Editing a nanobody against a tomato TF-B3 domain-containing protein

The target was a TF-B3 domain-containing protein from Solanum lycopersicum.

Target sequence: GRRKAITCKVRNVHDKYGADIFRSGRATQPKNPYFVAKMRAKMRNQLYVPIDVVRDYKLELPPTMIIRDSVGREFETKVNKWSNGTTWLVGGWRNLCRWNLVEKDDRCICEFVRGKCGRVLYLQIQVLYEGSNSHRNNK

Starting nanobody, numbered sequentially along the chain: QVQLAESGGGLVQPGGSLRLSCSASGGTDDLIAEGWYRQAPGKQRELVASIYLESGSYTNYADSVKGRFTISRDNVEKRVYLEMNNLKPEDTAVYYCNAVDEEEQYWGQGTQVTVSS

Structure prediction before any mutation:
């Protein structure tokens, strides 16, 4: 073709909290577009979707979006865009955190699973527990 | 707790320029965006410009200020600036510095900008 030689792009914009996780083998880096969120409060009502993930992967987010935890529970979220341009998932996010006992400093790998046409089907969530609470770590 | 303080407002003639500054202190390491809003008498507060801290240099502007206003941030001094050029009477408002983390929005007390001949 007419394209130049392939250049390997550094995927640093969505790995702010994930680089040590993937390097150490604590989790496998997703093949789909993703971001890693660090939980700043024990009970959260909303999940920020980083602007560079949306722009770099050209994601088209529907007004409502399904999120799925690691055991297949599905939660419906609303995609809210604030006037400052930030994008947030609300509604079902709190329920996912409650069911998964998410606490402050836990990290969530958030992978956009897309169908054959590139449309986002759901957001797959894997929680990485950072605390010493054995109830959460045994599950 | 993030605390914001604005400076740089004032009275200027149409076509003139002003530079607003906002300093941020407190728990600023977790901020995802900062920006400027304004409120004219009898109107609702509206976005002027925002800058995204986690994603580097991404910026967002209201259509009414594009090409005339520039937002920038000094990451070392934790100050955000709004360079306002070619000011119009319609830009007259109280300008508020804003910062956002994943839990809350934070607001400064505001600085008056008046564009009058």
């Amino acid at each position: 073709g007419r394209r130049k030689a392939i250049t390997c792009k550094v995927r640093n914009v969505h790995d702010k909290y994930g680089a040590d996780i993937f390097r150490s083998g604590r989790a496998t880096q997703p093949k789909n577009p993703y971001f890693v969120a660090k939980m700043r409060a024990k009970m959260r009502n909303q999940l920020y979707v980083p602007i560079d993930v949306v722009r770099d992967y050209k994601l088209e987010l529907p007004p409502t979006m399904i999120i799925r935890d690691s055991v297949g529970r599905e939660f419906e979220t609303k995609v809210n865009k604030w006037s400052n341009g930030t994008t947030w998932l609300v509604g079902g996010w709190r329920n996912l955190c409650r069911w998964n006992l998410v606490e402050k400093d836990d990290r969530c790998i958030c992978e956009f699973v897309r169908g054959k046409c590139g449309r986002v089907l759901y957001l797959q969530i894997q929680v990485l527990y950072e605390g010493s609470n054995s109830h959460r770590n045994n599950k | 707790q993030v605390q914001l303080a604005e400076s740089g407002g004032g009275l200027v003639q149409p076509g003139g320029s002003l530079r607003l500054s906002c300093s941020a202190s407190g728990g600023t390491d977790d901020l995802i965006a900062e920006g400027w809003y304004r409120q004219a008498p009898g109107k609702q507060r509206e976005l002027v410009a925002s800058i995204y801290l986690e994603s580097g240099s991404y910026t967002n502007y209201a259509d009414s200020v594009k090409g005339r206003f520039t937002i920038s941030r000094d990451n070392v001094e934790k100050r955000v600036y709004l360079e306002m050029n070619n000011l119009k009477p319609e830009d007259t408002a109280v300008y508020y510095c804003n910062a956002v983390d994943e839990e809350e929005q934070y607001w400064g007390q505001g600085t008056q900008v008046t564009v009058s001949s």

All structures and binding outcomes described here were predicted by a model, and none was measured in an experiment.

In round 1, the Y52W+V100R change in the binder greatly decreased its predicted affinity for the target. In the starting design, which served as the reference, Y52 of CDR2 lay against target I51, G85 and T86 and hydrogen bonded to the backbone of N84, G85 and T86. Binder V100, in CDR3, rested on target W88. The variant could not be placed on the target with confidence, so its contacts were unknown. A larger ring may have crowded the first site, or a charge may have suited the second poorly, but the pair did not separate these possibilities. Neither edit was kept.

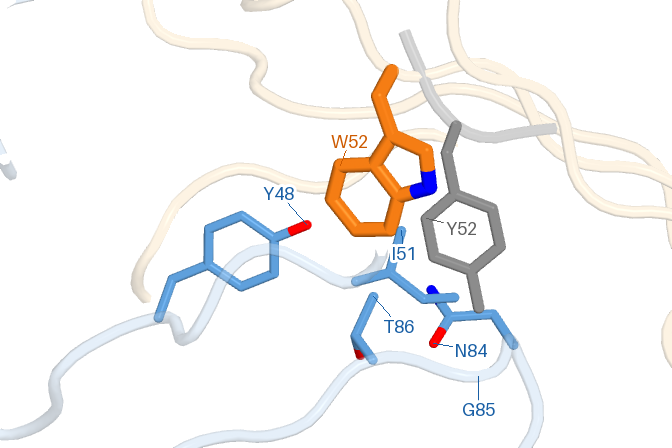
Y52W beside target Y48, I51 and N84 to T86, with the old side chain in gray, the new one in orange and target residues in blue. Each close-up shows one of several predicted models, with close polar atoms joined by dashes; only those that persist from model to model count as bonds in the text.

Introduced into the reference in round 2, S55T produced no net change in predicted binding. Serine and threonine at this CDR2 position both touched target D52, and elsewhere binder V100 gained contact with target W82. Threonine keeps the hydroxyl and adds a methyl group, which apparently had little to offer an aspartate. The reference stayed as it was.

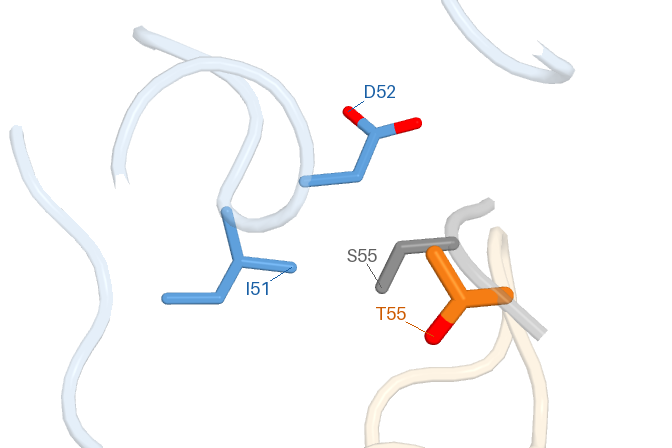
S55T with target I51 and D52.

Modelled binding after V100I, in round 3, remained comparable. Valine had touched target W88, whereas the longer isoleucine met W82 and T86, and binder E102 gained a salt bridge to target R40. One nonpolar contact seemed to have been traded for others of similar worth, and valine was retained.

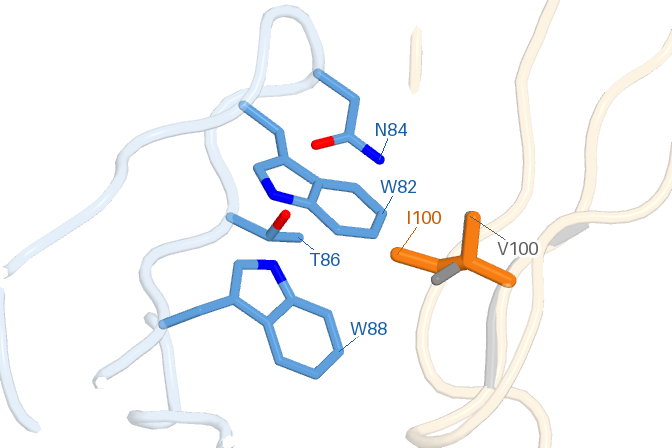
V100I with target W82, N84, T86 and W88.

Per the model, Y52N+Y58H in round 4 probably left recognition of the target intact. Binder N52 still touched target I51 but lost the tyrosine's contacts along N84 to T86. Binder Y58, also in CDR2, had lain against target I51, D52 and R55 and hydrogen bonded to D56, while histidine reached only R55. Meanwhile binder E54 gained a hydrogen bond to target Y48, and binder E102 a salt bridge to target R40. These gains may have offset the losses. The pair was not carried forward.

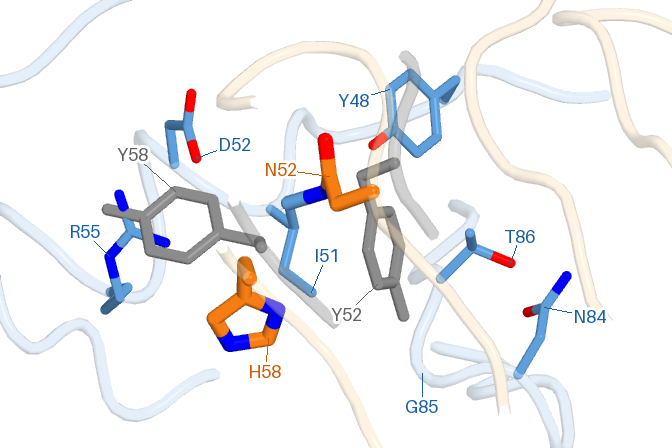
Y52N+Y58H with target Y48, I51, D52, R55 and N84 to T86.

Relative to the reference, V100L in round 5 made the predicted interaction neither stronger nor weaker. Leucine preserved valine's contact with target W88 and also reached W82. Together with the isoleucine result, this suggested that the two tryptophans accepted several aliphatic shapes without rewarding extra size. Valine again stayed.

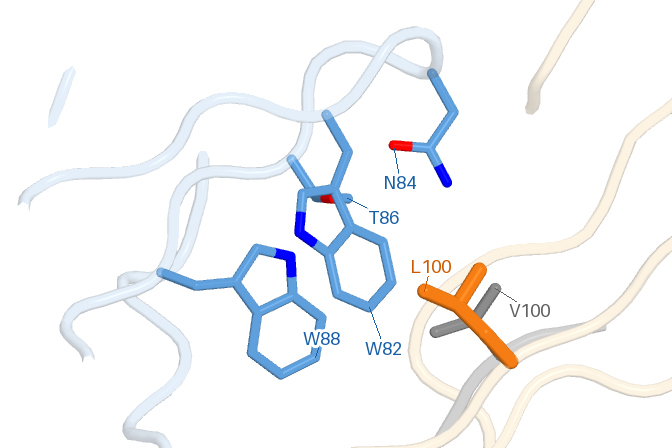
V100L with target W82, N84, T86 and W88.

When D30T was applied to the binder in round 6, computed binding stayed flat. D30 in CDR1 had formed a salt bridge with target R40. Threonine still touched the arginine but could not pair with its charge, and binder E102 lost contact with target Y48. The salt bridge therefore appeared dispensable, as ion pairs often are when water competes for them. The edit was set aside.

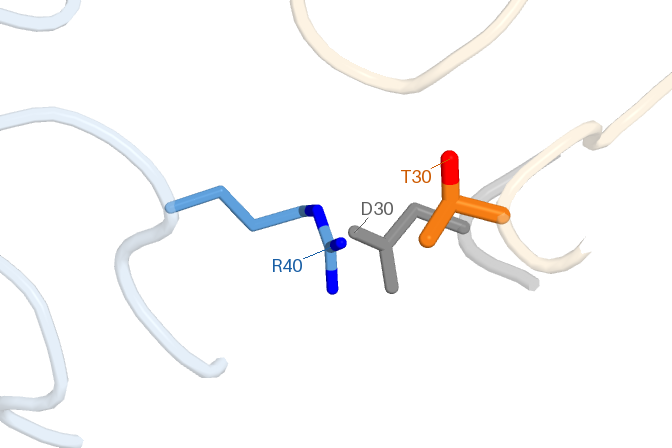
D30T with target R40.

In round 7, the D101T change increased the binder's predicted affinity. Both aspartate and threonine at this CDR3 position only grazed target W88, and the one difference elsewhere was that binder Y52 no longer rested on target G85. The contacts did not explain the gain. Removing a negative charge from the acidic stretch of binder residues 101 to 104 may have eased repulsion within the loop. The D101T design became the reference.

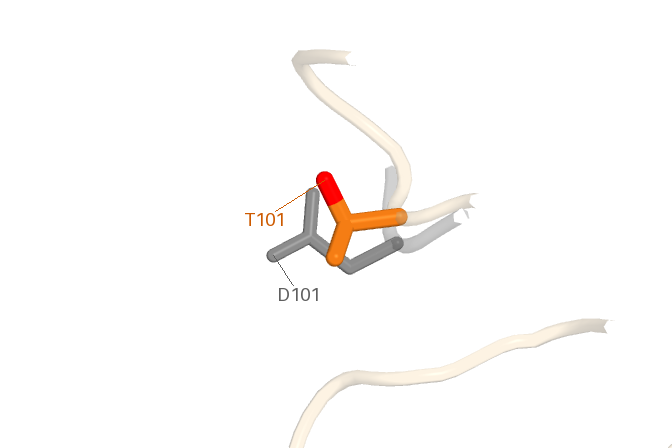
D101T, with no target residue near enough to be drawn.

Introduced into this new reference in round 8, Y52F produced a gain in predicted binding. The tyrosine had touched target I51 and T86 and hydrogen bonded to the backbone of N84. Phenylalanine, lacking the hydroxyl, gave up that bond but lay against I51, G85 and T86. Nearby, binder L47 met target S83, binder S50 settled against target N84, and binder N60 hydrogen bonded to the N84 backbone. Lost were the hydrogen bonds from binder Y37 to target S83 and from the binder E102 backbone to target Q46, along with the packing of binder E103 against target A41. A plain ring probably let the target's S83 to T86 segment sit more snugly against the nanobody. Y52F joined D101T in the reference.

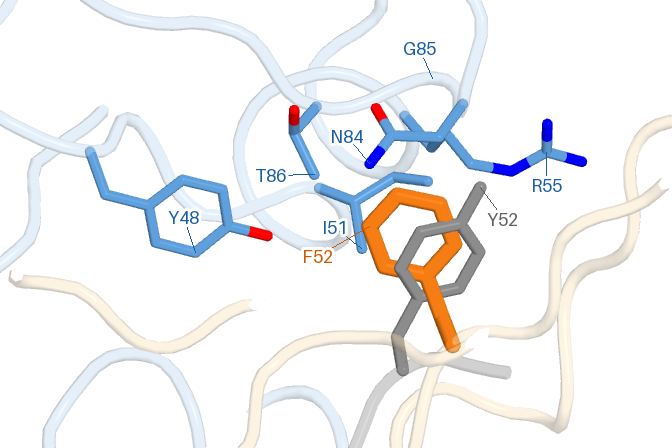
Y52F with target Y48, I51, R55 and N84 to T86.

Modelled binding after Y58L+E103G, in round 9, deteriorated sharply. Leucine kept the tyrosine's contacts with target I51 and R55 and added D52. Binder E103 had lain along target R40 and K42 and hydrogen bonded to the backbone of A41 and K42, whereas glycine merely brushed Q46 and W88. Binder L47, N60 and E102 also lost their respective contacts with target S83, N84 and Y48. Taking a glutamate away from a basic loop, while making CDR3 more flexible, seemed the likelier cause, although this round alone could not assign it. Both edits were discarded.

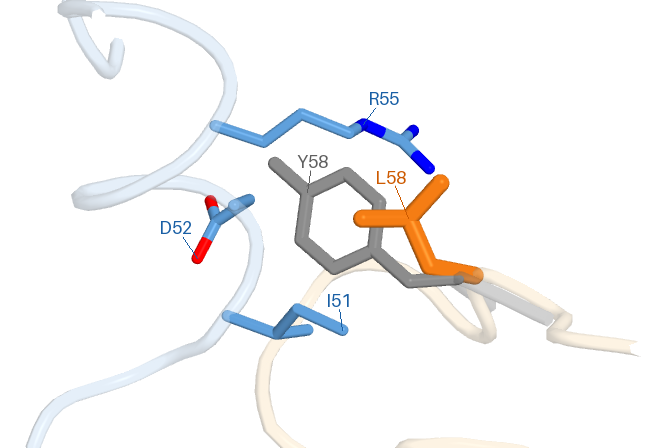
Y58L with target I51, D52 and R55, the old binder laid onto the new pose.

Per the model, S50D+Y58F in round 10 probably impaired recognition severely. Binder S50 had fitted against target N84 and hydrogen bonded to its backbone, while binder Y58 had touched target I51 and R55. No reliable arrangement of the new complex emerged. Aspartate is larger than serine and normally cannot donate a hydrogen bond through its side chain, so it may have fitted poorly, but a contribution from Y58F could not be excluded. The reference was unchanged.

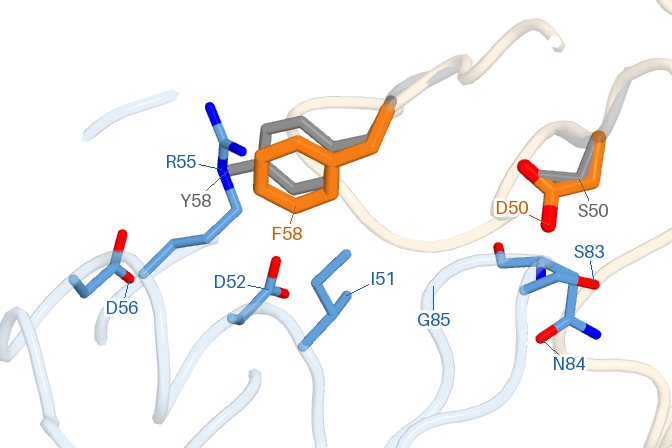
S50D+Y58F with target I51, D52, R55, D56 and S83 to G85, the variant laid onto the earlier design's pose.

Round 11 returned to S55T, which made the predicted interaction neither stronger nor weaker than that of the reference. Binder S55 now hydrogen bonded to target D52, and threonine made only glancing contact with it. The bond seemed to contribute little, and serine was retained.

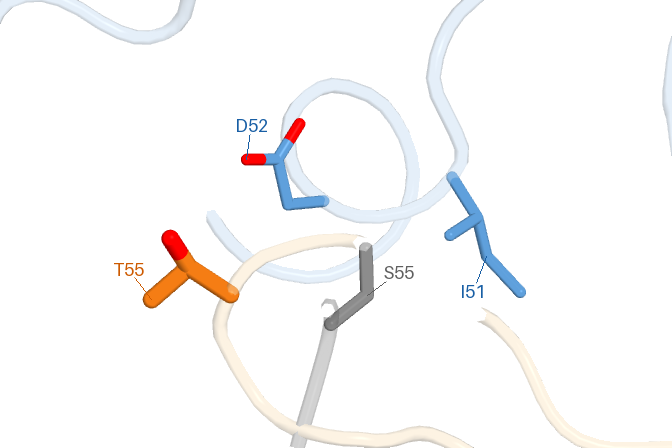
S55T beside target I51 and D52.

When F52N was applied in round 12, computed binding went down steeply. Asparagine kept contact with target I51 and hydrogen bonded to Y48, but no longer covered G85 and T86. Binder Y37 regained its hydrogen bond to target S83, while target K42 lost its backbone hydrogen bond with binder E103 and its salt bridge with binder E104. Asparagine had been tolerated in round 4, but there it came with Y58H and was compared with tyrosine. Both results fitted a site that preferred a nonpolar ring to either polar side chain. F52 stayed.

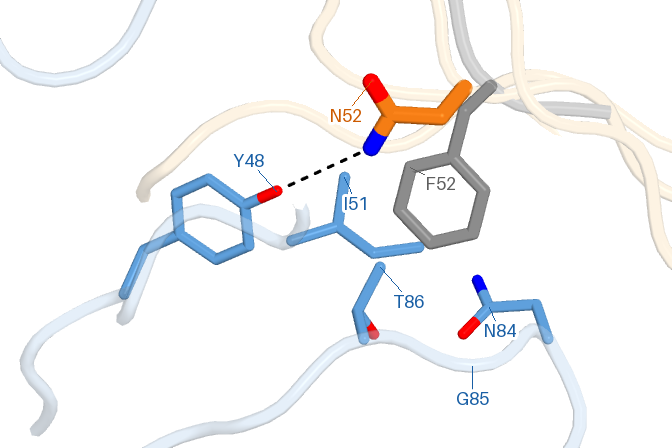
F52N with target Y48, I51 and N84 to T86.

In round 13, the S50R+E103R change greatly decreased predicted affinity. In the reference, binder S50 held target N84 and binder E103 held the target loop from R40 to K42. The model found no dependable placement for the variant. Arginine may have been too bulky at position 50, or repelled by the target's positive charges at position 103, and either could have been enough. Neither edit was kept.

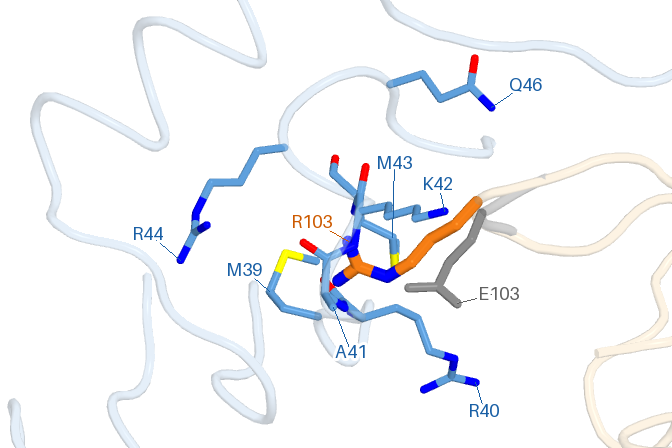
E103R with target M39 to R44 and Q46, the variant laid onto the earlier design's pose.

Introduced in round 14, E104D produced no net change in predicted binding. Binder E104 had formed a salt bridge with target K42, but the shorter aspartate found no lasting partner, and binder E103 lost its hydrogen bond to the K42 backbone. As in round 6, a salt bridge appeared expendable. Because the same K42 contacts had vanished in round 12, that earlier loss more probably came from removing the ring itself. The reference kept E104.

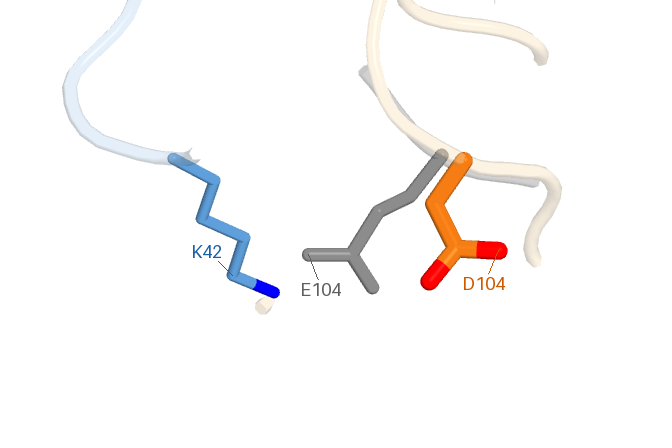
E104D with target K42.

Modelled binding after I32P, in round 15, deteriorated markedly. Proline in CDR1 touched target Y48 and W88 just as isoleucine had, so the local partners did not account for the result. Elsewhere, binder L47, N60 and E102 lost their respective contacts with target S83, N84 and Y48. New hydrogen bonds linked binder Y37 to target S83, the binder T101 backbone to target Q46, and the backbones of binder E102 and target N45. Proline restricts the backbone and lacks an amide hydrogen, so it may have reshaped CDR1 and shifted the wider interface. The edit was dropped.

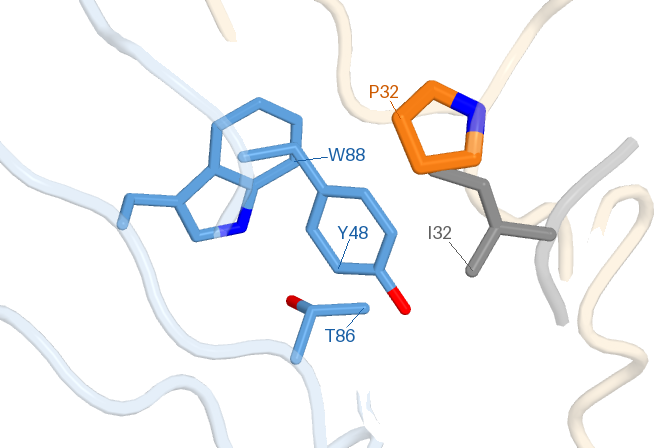
I32P with target Y48, T86 and W88.

Per the model, E34M+E102V in round 16 probably enhanced recognition of the target. Neither glutamate nor methionine at position 34 of CDR1 made persistent contact with the target. Binder E102 had touched target M43 and Y48, and valine touched only M43. The contacts offered no clear explanation. Valine may have been a better neighbor for the nonpolar M43, or removing charges may have lowered the cost of shedding water on binding, but neither edit was tested alone. Both entered the reference.

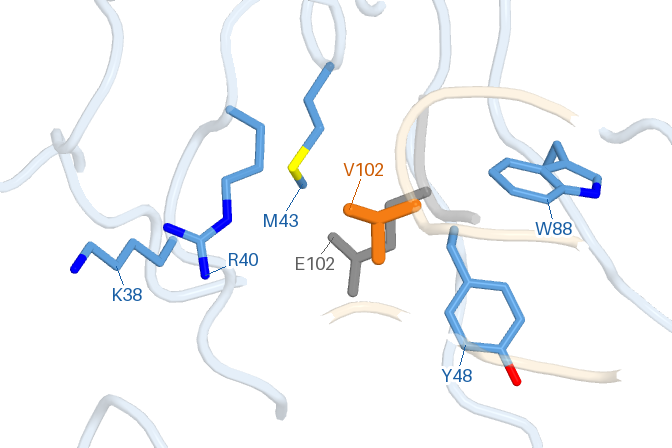
E102V with target K38, R40, M43, Y48 and W88.

Relative to that reference, Y58L in round 17 made the predicted interaction neither stronger nor weaker. Tyrosine had rested on target I51 and R55, whereas leucine only skimmed I51. The ring thus seemed unnecessary, which pointed to E103G as the main source of the loss in round 9, although the background had since changed. Y58 was retained.

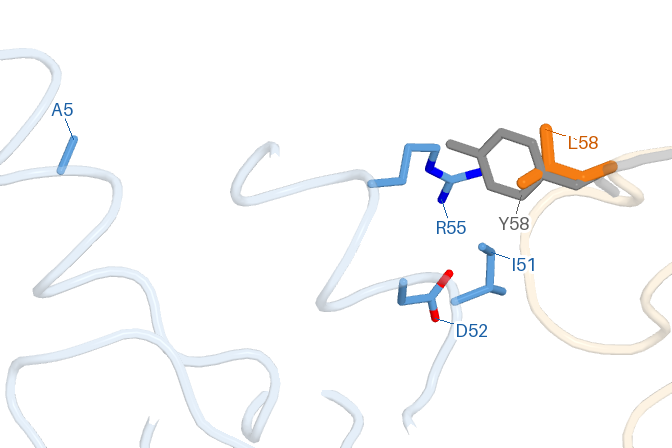
Y58L with target A5, I51, D52 and R55.

The best design was the one from round 16, carrying E34M+Y52F+D101T+E102V. It was predicted to bind far better than the starting nanobody, with a confidently modelled interface.

Final sequence: QVQLAESGGGLVQPGGSLRLSCSASGGTDDLIAMGWYRQAPGKQRELVASIFLESGSYTNYADSVKGRFTISRDNVEKRVYLEMNNLKPEDTAVYYCNAVTVEEQYWGQGTQVTVSS

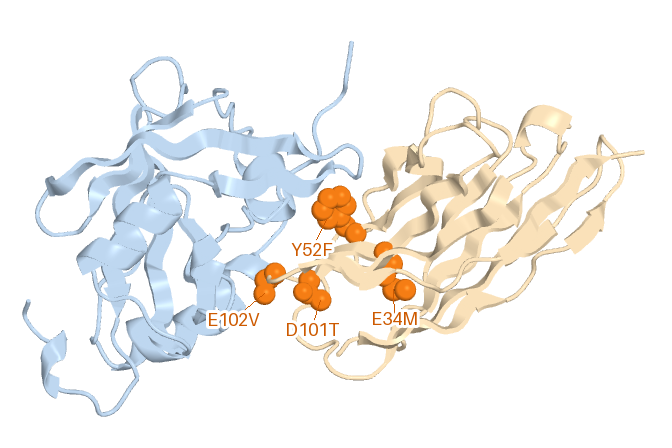
The whole final complex, with the target in pale blue, the binder in pale orange and side chains that differ from the start as orange spheres.

Against this target, the predictions favored a close fit around target S83 to T86. That meant phenylalanine at binder position 52, covering target I51, G85 and T86, supported by a small hydrogen bonding serine at binder position 50 and by framework L47 and N60 beside target N84. They also favored glutamate at binder position 103, facing the target's basic R40 to K42 loop. Aliphatic side chains suited the target's aromatic surface, with binder I32 on target Y48 and W88, and valine, isoleucine or leucine serving about equally at binder position 100. Uncharged residues were preferred at binder position 101 and, as a pair, at 34 and 102, while positions 30, 55, 58 and 104 tolerated the single edits tried.

The predictions argued against proline at binder position 32 and against exchanging F52 for asparagine. With less certainty, because the edits came in pairs, they also disfavored a charged or bulky residue at position 50, glycine or arginine at 103, and tryptophan at 52 combined with arginine at 100.